# Fitting a minibinder to a MaoC domain dehydratase

How does a small helical protein grip a surface made largely of loops, where greasy side chains lie beside charged lysines and exposed backbone? It must cover the nonpolar groups while leaving the polar ones a partner or access to water. Here the target is a MaoC domain protein dehydratase from Thermotogota, and the binder has 94 residues.

Target sequence: MKYEEIKINQAYETDKKITANMVESFAEITGDKNPIHLDEEFASHTLFKKRIVHGMLSVSIISSILGMEFPGPGTIYMKQEVKFLKPIYIDEKITVKITVKDKIEEKFRLVLATQIIKEDGSLGIDGEALVLFKS

Starting binder: GLSFEERFRELIERLVDAIGSYTGVIKDIAEEIIELMRKGDIEALRAKMKEFADQLEQAAKVQMSGQQAKKVLEIVEEMRDLFEEFLADYEANN

A model of the two together, with the target as the first chain:
């Protein structure tokens, strides 16, 4: 994909699922072993009712899509703003949506809306990325 | 003059501001409570309000900073008071 081919308001969507193994691996490699992510008994007594995926693991899925799918290989992260609106649950089907908000053409930059939509259609994560994509 | 529903929504707005994250869960629970108030399903409403208030209180005591915790606990007490006022008014008129 070439930078010139990307249009303002262009959207990319893909379905993902975050498994228990992914959550356990993320906890192990990062040290984020908060029981809200790993202990079903602990989580059952919270507003969430069951274990939730690490917010940053969900953001790392966005990062993977930017680097591998859209815009794809060669994409360099410059900035990411995120809001965690609702929890993502283990094995929940989620839709990651990337929308081109703006292009800074002289610098080969993209301003991207980065969203994760929950299985019920509600917004779980809202955010914005600034990336460099020189194809 | 604000209705009980309007006063409850104002408390929820303050709660969302004080907590700052995963606030969609709080908003969803708040809408469920409003629906129970509208239906007059008092038994379900009492159970749901107790659960919500208890969970927020627990979260404030275990998972929040001192300033954040204090603010959330104040709002929870206001919610309990508003709920008791609603029940008294409902019983007087039903």
């Amino acid at each position: 994909m070439k930078y010139e081919e990307i249009k303002i308001n262009q959207a990319y969507e893909t379905d993902k699922k975050i498994t228990a193994n992914m959550v356990e691996s993320f906890a192990e490699i990062t040290g984020d072993k908060n029981p809200i992510h790993l202990d079903e008994e602990f989580a059952s007594h919270t507003l969430f009712k069951k274990r939730i995926v690490h917010g940053m693991l969900s953001v790392s899925i966005i990062s993977s899509i930017l680097g591998m799918e859209f815009p794809g290989p060669g994409t360099i992260y410059m900035k990411q703003e995120v809001k965690f609106l609702k929890p993502i649950y283990i094995d929940e089907k989620i839709t990651v949506k990337i929308t081109v908000k703006d292009k800074i053409e002289e610098k080969f930059r993209l301003v991207l809306a980065t969203q994760i939509i929950k299985e019920d259609g509600s917004l779980g994560i809202d955010g914005e990325a600034l990336v460099l994509f020189k194809s | 003059g604000l209705s009980f529903e309007e006063r409850f929504r104002e408390l929820i707005e303050r709660l969302v501001d004080a907590i700052g994250s995963y606030t969609g869960v709080i908003k969803d629970i708040a809408e469920e409570i409003i629906e129970l108030m509208r239906k007059g399903d008092i038994e379900a409403l009492r159970a749901k309000m107790k659960e919500f208030a208890d969970q927020l209180e627990q979260a404030a005591k275990v998972q929040m900073s001192g300033q954040q915790a204090k603010k959330v606990l104040e709002i929870v007490e206001e919610m309990r008071d508003l709920f008791e006022e609603f029940l008294a008014d409902y019983e007087a008129n039903n």

Every structure and every effect on binding described here is computed, not measured. Each mutant is made from the running best, initially the starting binder.

## 1. E51R and L56V

Problem: In binder helix 3, E51 forms a salt bridge with target K49, and L56 grazes target L47. What happens when E51R reverses the charge and L56V shortens the leucine?

Solution: Predicted affinity is lower, and both mutations are dropped. The binder cannot be placed reliably, so its new contacts are unknown. Repulsion from target K49 is plausible, but the valine could also contribute.

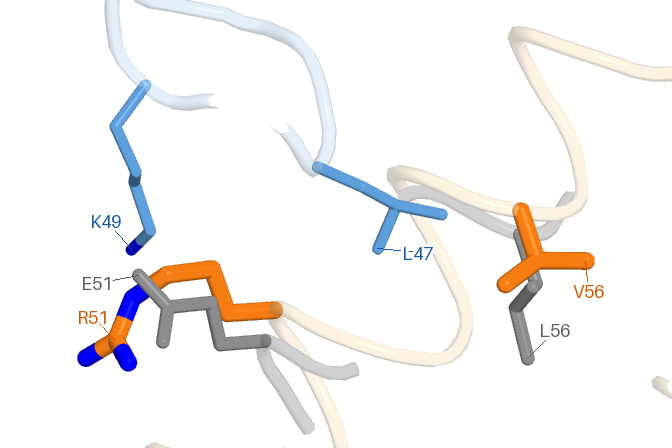
E51R and L56V near target L47 and K49, with old side chains gray, new ones orange and target residues blue. Only one of the repeated predictions is pictured each time, with dashes for its possible hydrogen bonds; only those that persist from model to model count as bonds in the text.

## 2. V25A

Problem: V25, in binder helix 2, rests against target L47, F48 and P87. Does trimming it with V25A matter?

Solution: The calculation is indifferent, so valine stays. The alanine makes a backbone hydrogen bond with target L85, which may offset the lost packing.

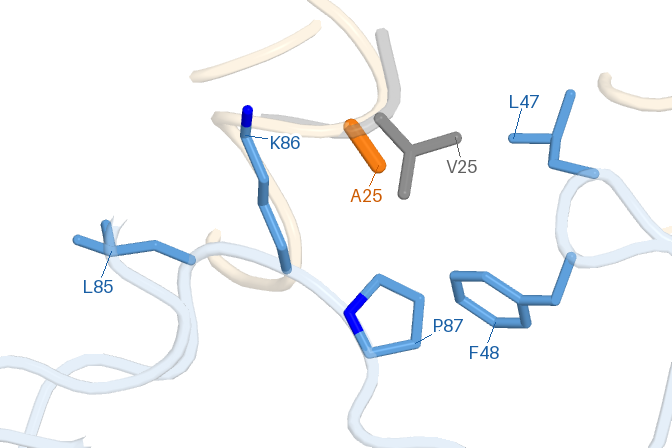
V25A among target L47, F48, L85, K86 and P87.

## 3. Q55I and L56Y

Problem: In helix 3, Q55 hydrogen-bonds to the backbone of target T46 and leans on target L47, which binder L56 just reaches. How do Q55I and L56Y fare together?

Solution: Predicted affinity hardly moves, and neither is kept. Both new side chains meet target L47, as does binder I29. Added nonpolar contact may compensate for the missing hydrogen bond.

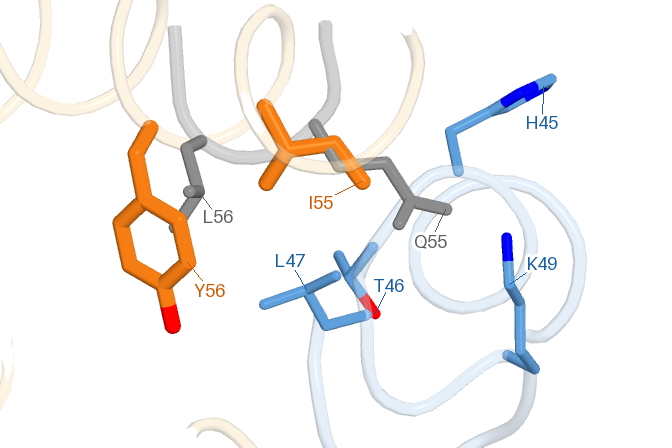
Q55I and L56Y beside target H45, T46, L47 and K49.

## 4. V62H

Problem: V62, farther along helix 3, has no lasting contact with the target. What does V62H do?

Solution: The prediction is essentially unchanged, and valine remains. Histidine finds no steady partner either, which probably explains the tie.

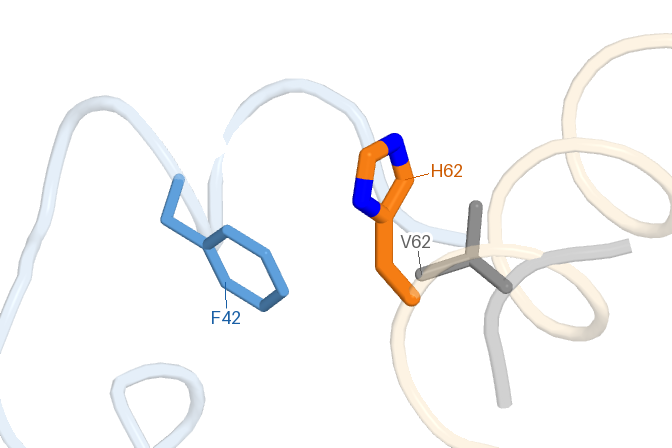
V62H shown with target F42.

## 5. Q58F

Problem: Q58, one helical turn from binder Q55, also lacks a steady target contact. What follows when Q58F replaces its amide with an aromatic ring?

Solution: The calculation strongly favors this mutant, which becomes the running best. F58 lies against target F42, H45 and T46, and binder V62 now reaches F42 as well. The ring probably extends the interface by burying a partly aromatic patch that glutamine leaves unused.

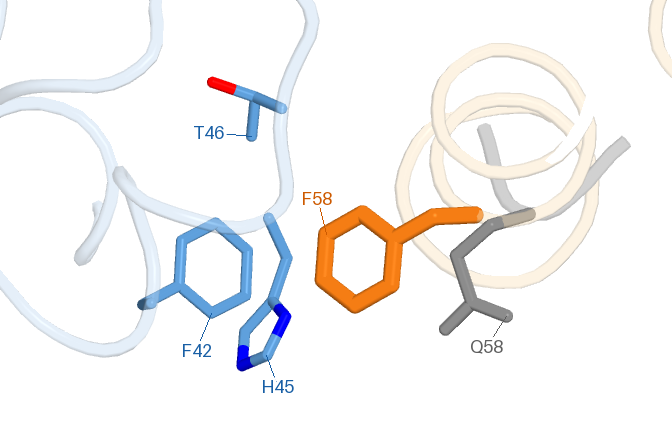
Q58F with target F42, H45 and T46.

## 6. L56M

Problem: Binder L56 now sits against target L47. How does L56M, offering a longer, unbranched side chain, compare?

Solution: It is disfavored by the calculation, so leucine stays. Methionine still meets target L47, and the contacts do not explain the loss. Ordering a more flexible chain may carry a cost.

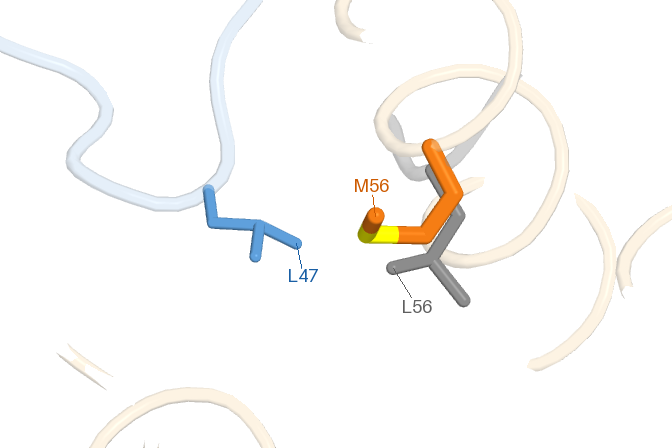
L56M next to target L47.

## 7. T23I and V62I

Problem: T23, at the start of helix 2, brushes target F84 and L85, while V62 contacts target F42. What comes of the greasier pair T23I and V62I?

Solution: Predicted affinity stays level, and the pair is set aside. Each isoleucine repeats its predecessor's contacts, suggesting that little extra surface is buried.

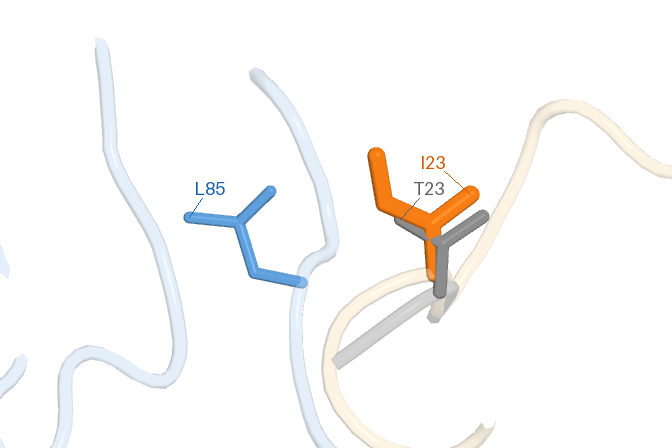
T23I near target L85.

## 8. V62H

Problem: With F58 in place, binder V62 rests on target F42. What does V62H do in this setting?

Solution: Predicted affinity is higher, and H62 joins the running best. The histidine lies against target F42, perhaps gaining a ring-to-ring interaction unavailable to valine or isoleucine. The same mutation is neutral in mutant 4, which differs only in lacking Q58F, so its value appears to depend on that neighbor.

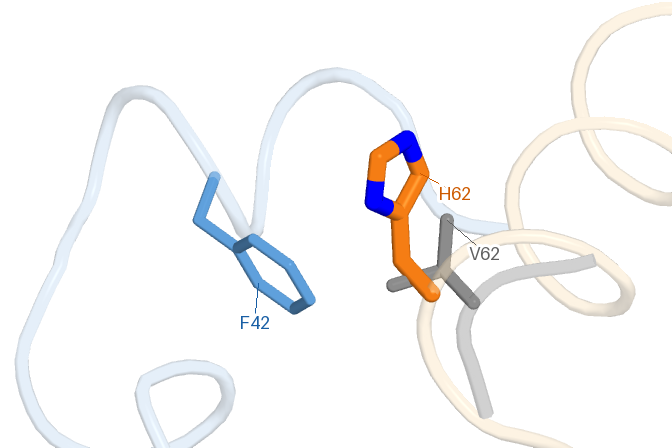
V62H alongside target F42.

## 9. T23P and Q63M

Problem: Binder T23 lightly touches target L85, and Q63 in helix 3 contacts target F42. What is the effect of T23P with Q63M?

Solution: The pair is favored by the calculation, and both are carried forward. P23 settles against target L85, M63 spans target I36 and F42, and binder Y22 gains target I52. Proline may steady the start of its helix, while methionine suits a nonpolar patch. Neither is tested alone, so the credit cannot be divided.

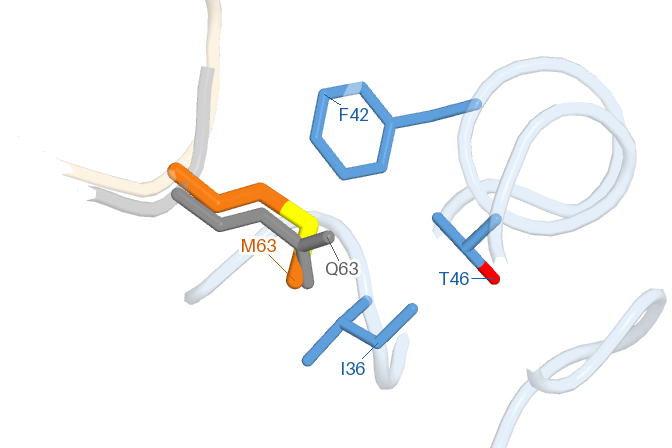
Q63M with target I36, F42 and T46.

## 10. F52L and Q55M

Problem: In helix 3, F52 contacts target L47, while Q55 touches target T46 and L47 and hydrogen-bonds to the T46 backbone. How do F52L and Q55M perform?

Solution: Predicted affinity falls, and the running best stands. L52 only skims target L47. M55 contacts target T46, L47 and K49 without the hydrogen bond, and binder M63 trades target I36 for T46. Any of these shifts could be responsible.

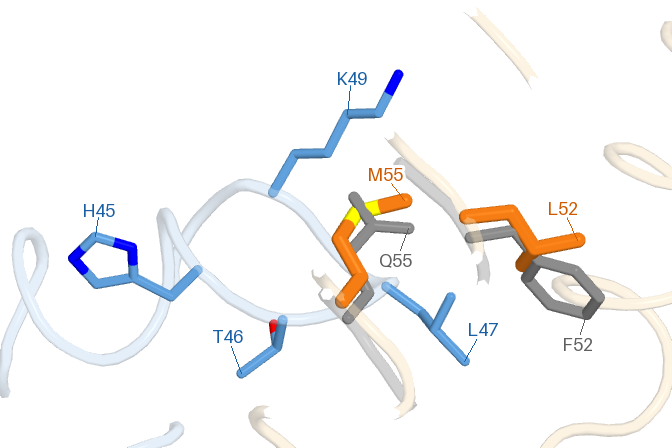
F52L and Q55M near target H45, T46, L47 and K49.

## 11. P23F

Problem: Binder P23 lies against target L85. What happens with the larger ring of P23F?

Solution: The calculation disfavors it, and proline is retained. F23 still meets target L85, but binder Y22 loses target I52 and binder V25 loses target L47. Added bulk, or the loss of proline's rigidity, may unseat these neighbors.

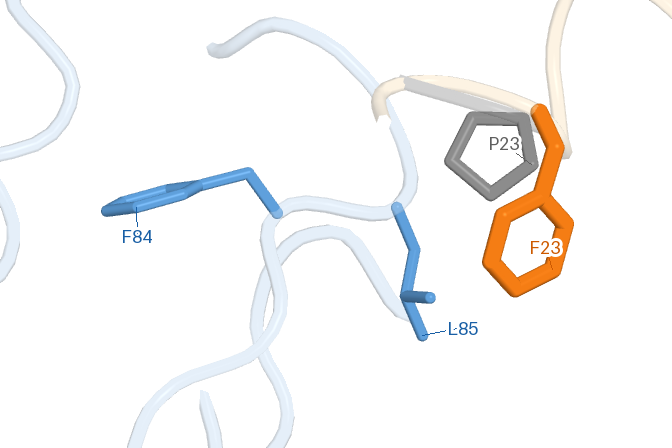
P23F beside target F84 and L85.

## 12. E51W

Problem: Binder E51 pairs with target K49. How does E51W, exchanging charge for a broad aromatic surface, turn out?

Solution: Predicted affinity is far lower, so glutamate stays. Tryptophan touches target L47 and K49, but the salt bridge is gone. Binder V25 and L56 also lose target L47, and binder Q55 loses its packing with target T46. The ring seems to sacrifice a charge pair while disturbing the surrounding fit.

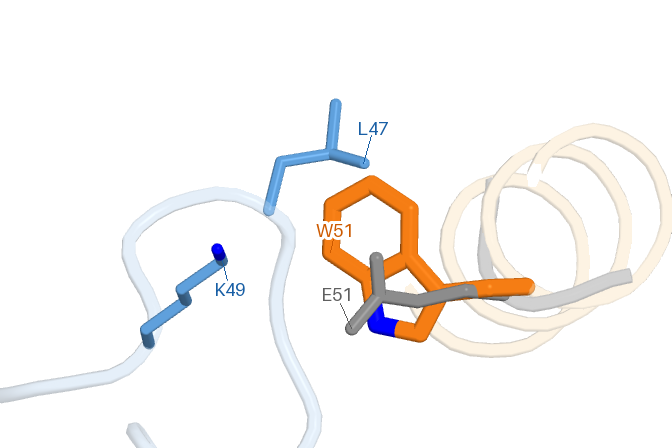
E51W with target L47 and K49.

## 13. V25A

Problem: Binder V25 still contacts target L47, F48 and P87. With proline now nearby, what does V25A do?

Solution: Again the calculation has no clear preference, and valine is kept. Alanine makes only glancing contact with target F48, L85, K86 and P87, suggesting that valine's packing is not essential.

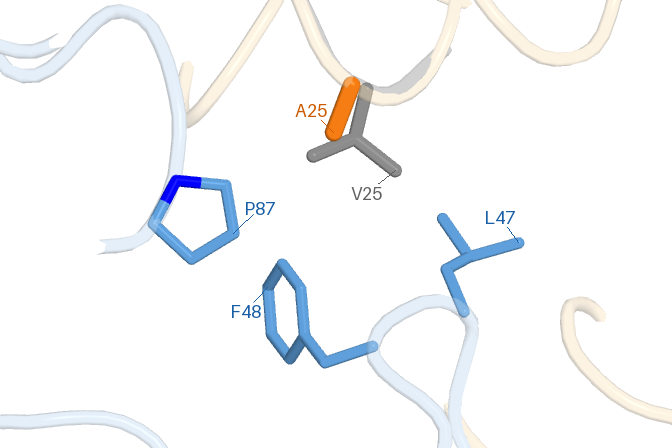
V25A near target L47, F48 and P87.

## 14. Q55F

Problem: Binder Q55 fits against target T46 and L47, hydrogen-bonding to the T46 backbone. What does an aromatic ring, Q55F, do here?

Solution: This mutant is strongly disfavored by the calculation and is discarded. No dependable bound arrangement emerges. Isoleucine loses the hydrogen bond without a net penalty in mutant 3, albeit alongside L56Y, so the ring's bulk may be the greater problem.

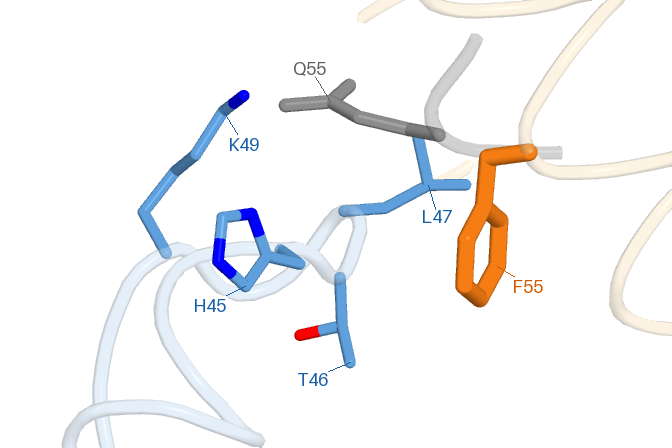
Q55F shown with target H45, T46, L47 and K49.

## 15. I19M and Q55N

Problem: I19, in binder helix 1, has no steady target partner, while Q55 bonds to target T46. What results from I19M together with the shorter amide of Q55N?

Solution: Predicted affinity is about the same, and neither is adopted. M19 grazes target L47. N55 keeps contact with target T46 and L47, and hydrogen-bonds to target K49 and the backbone of target H45. These new bonds may substitute for the old one.

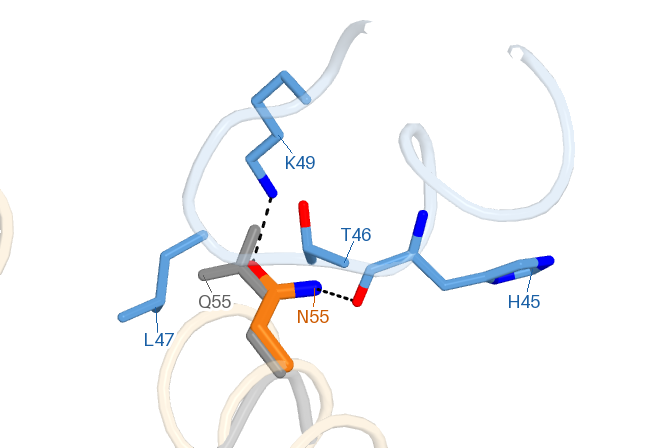
Q55N among target H45, T46, L47 and K49.

## 16. R7Q

Problem: R7, in binder helix 1, makes no persistent target contact. Does removing its charge with R7Q matter?

Solution: The calculation registers little difference, and arginine remains. Glutamine also has no steady contact, so this position is probably too remote to contribute.

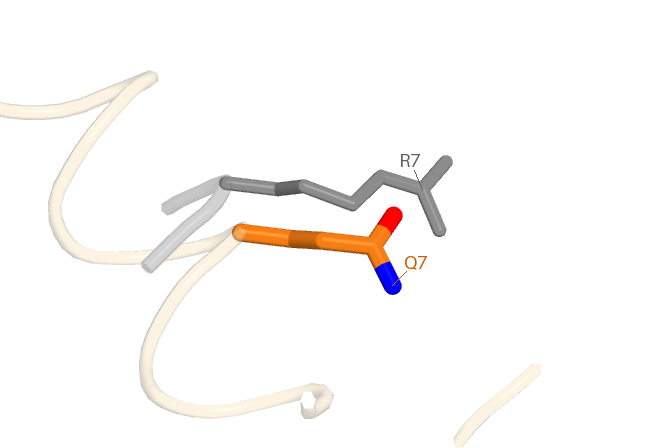
R7Q, with no target residue close enough to show.

## The final design and what this target wants

The overall best is mutant 9, carrying T23P, Q58F, V62H and Q63M. Its predicted affinity is far higher than the starting binder's, and its interface is modelled with confidence.

Final binder: GLSFEERFRELIERLVDAIGSYPGVIKDIAEEIIELMRKGDIEALRAKMKEFADQLEFAAKHMMSGQQAKKVLEIVEEMRDLFEEFLADYEANN

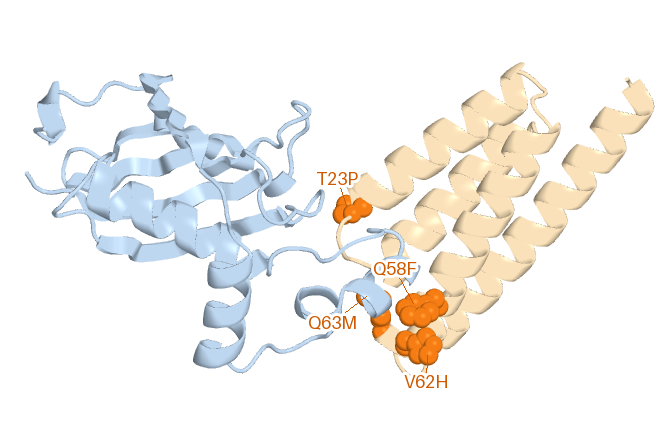
The final complex, with the target pale blue, the binder pale orange and side chains that differ from the start as orange spheres.

The predictions favor a binder that covers the patch around target F42. That means an aromatic ring at binder position 58, the largest gain, supported by histidine at 62. Methionine at 63, reaching target I36, is favored jointly with proline at 23, which meets target L85.

Elsewhere, the modelled interface keeps its original anchors. Binder Y22 and G24 make backbone hydrogen bonds with target F84 and L85, and binder D28 pairs with target K86, although none of these is varied. Nonpolar binder residues V25, I29, F52 and L56 surround target L47, with alanine tolerated at 25. Position 51 appears to want an acid facing target K49, and 55 a modestly sized side chain such as glutamine or asparagine.

The predictions argue against large aromatics at binder positions 23, 51 and 55, and against methionine at 56. A new ring is favored where it reaches uncovered target surface, and tends to be disfavored where it replaces a residue that already fits.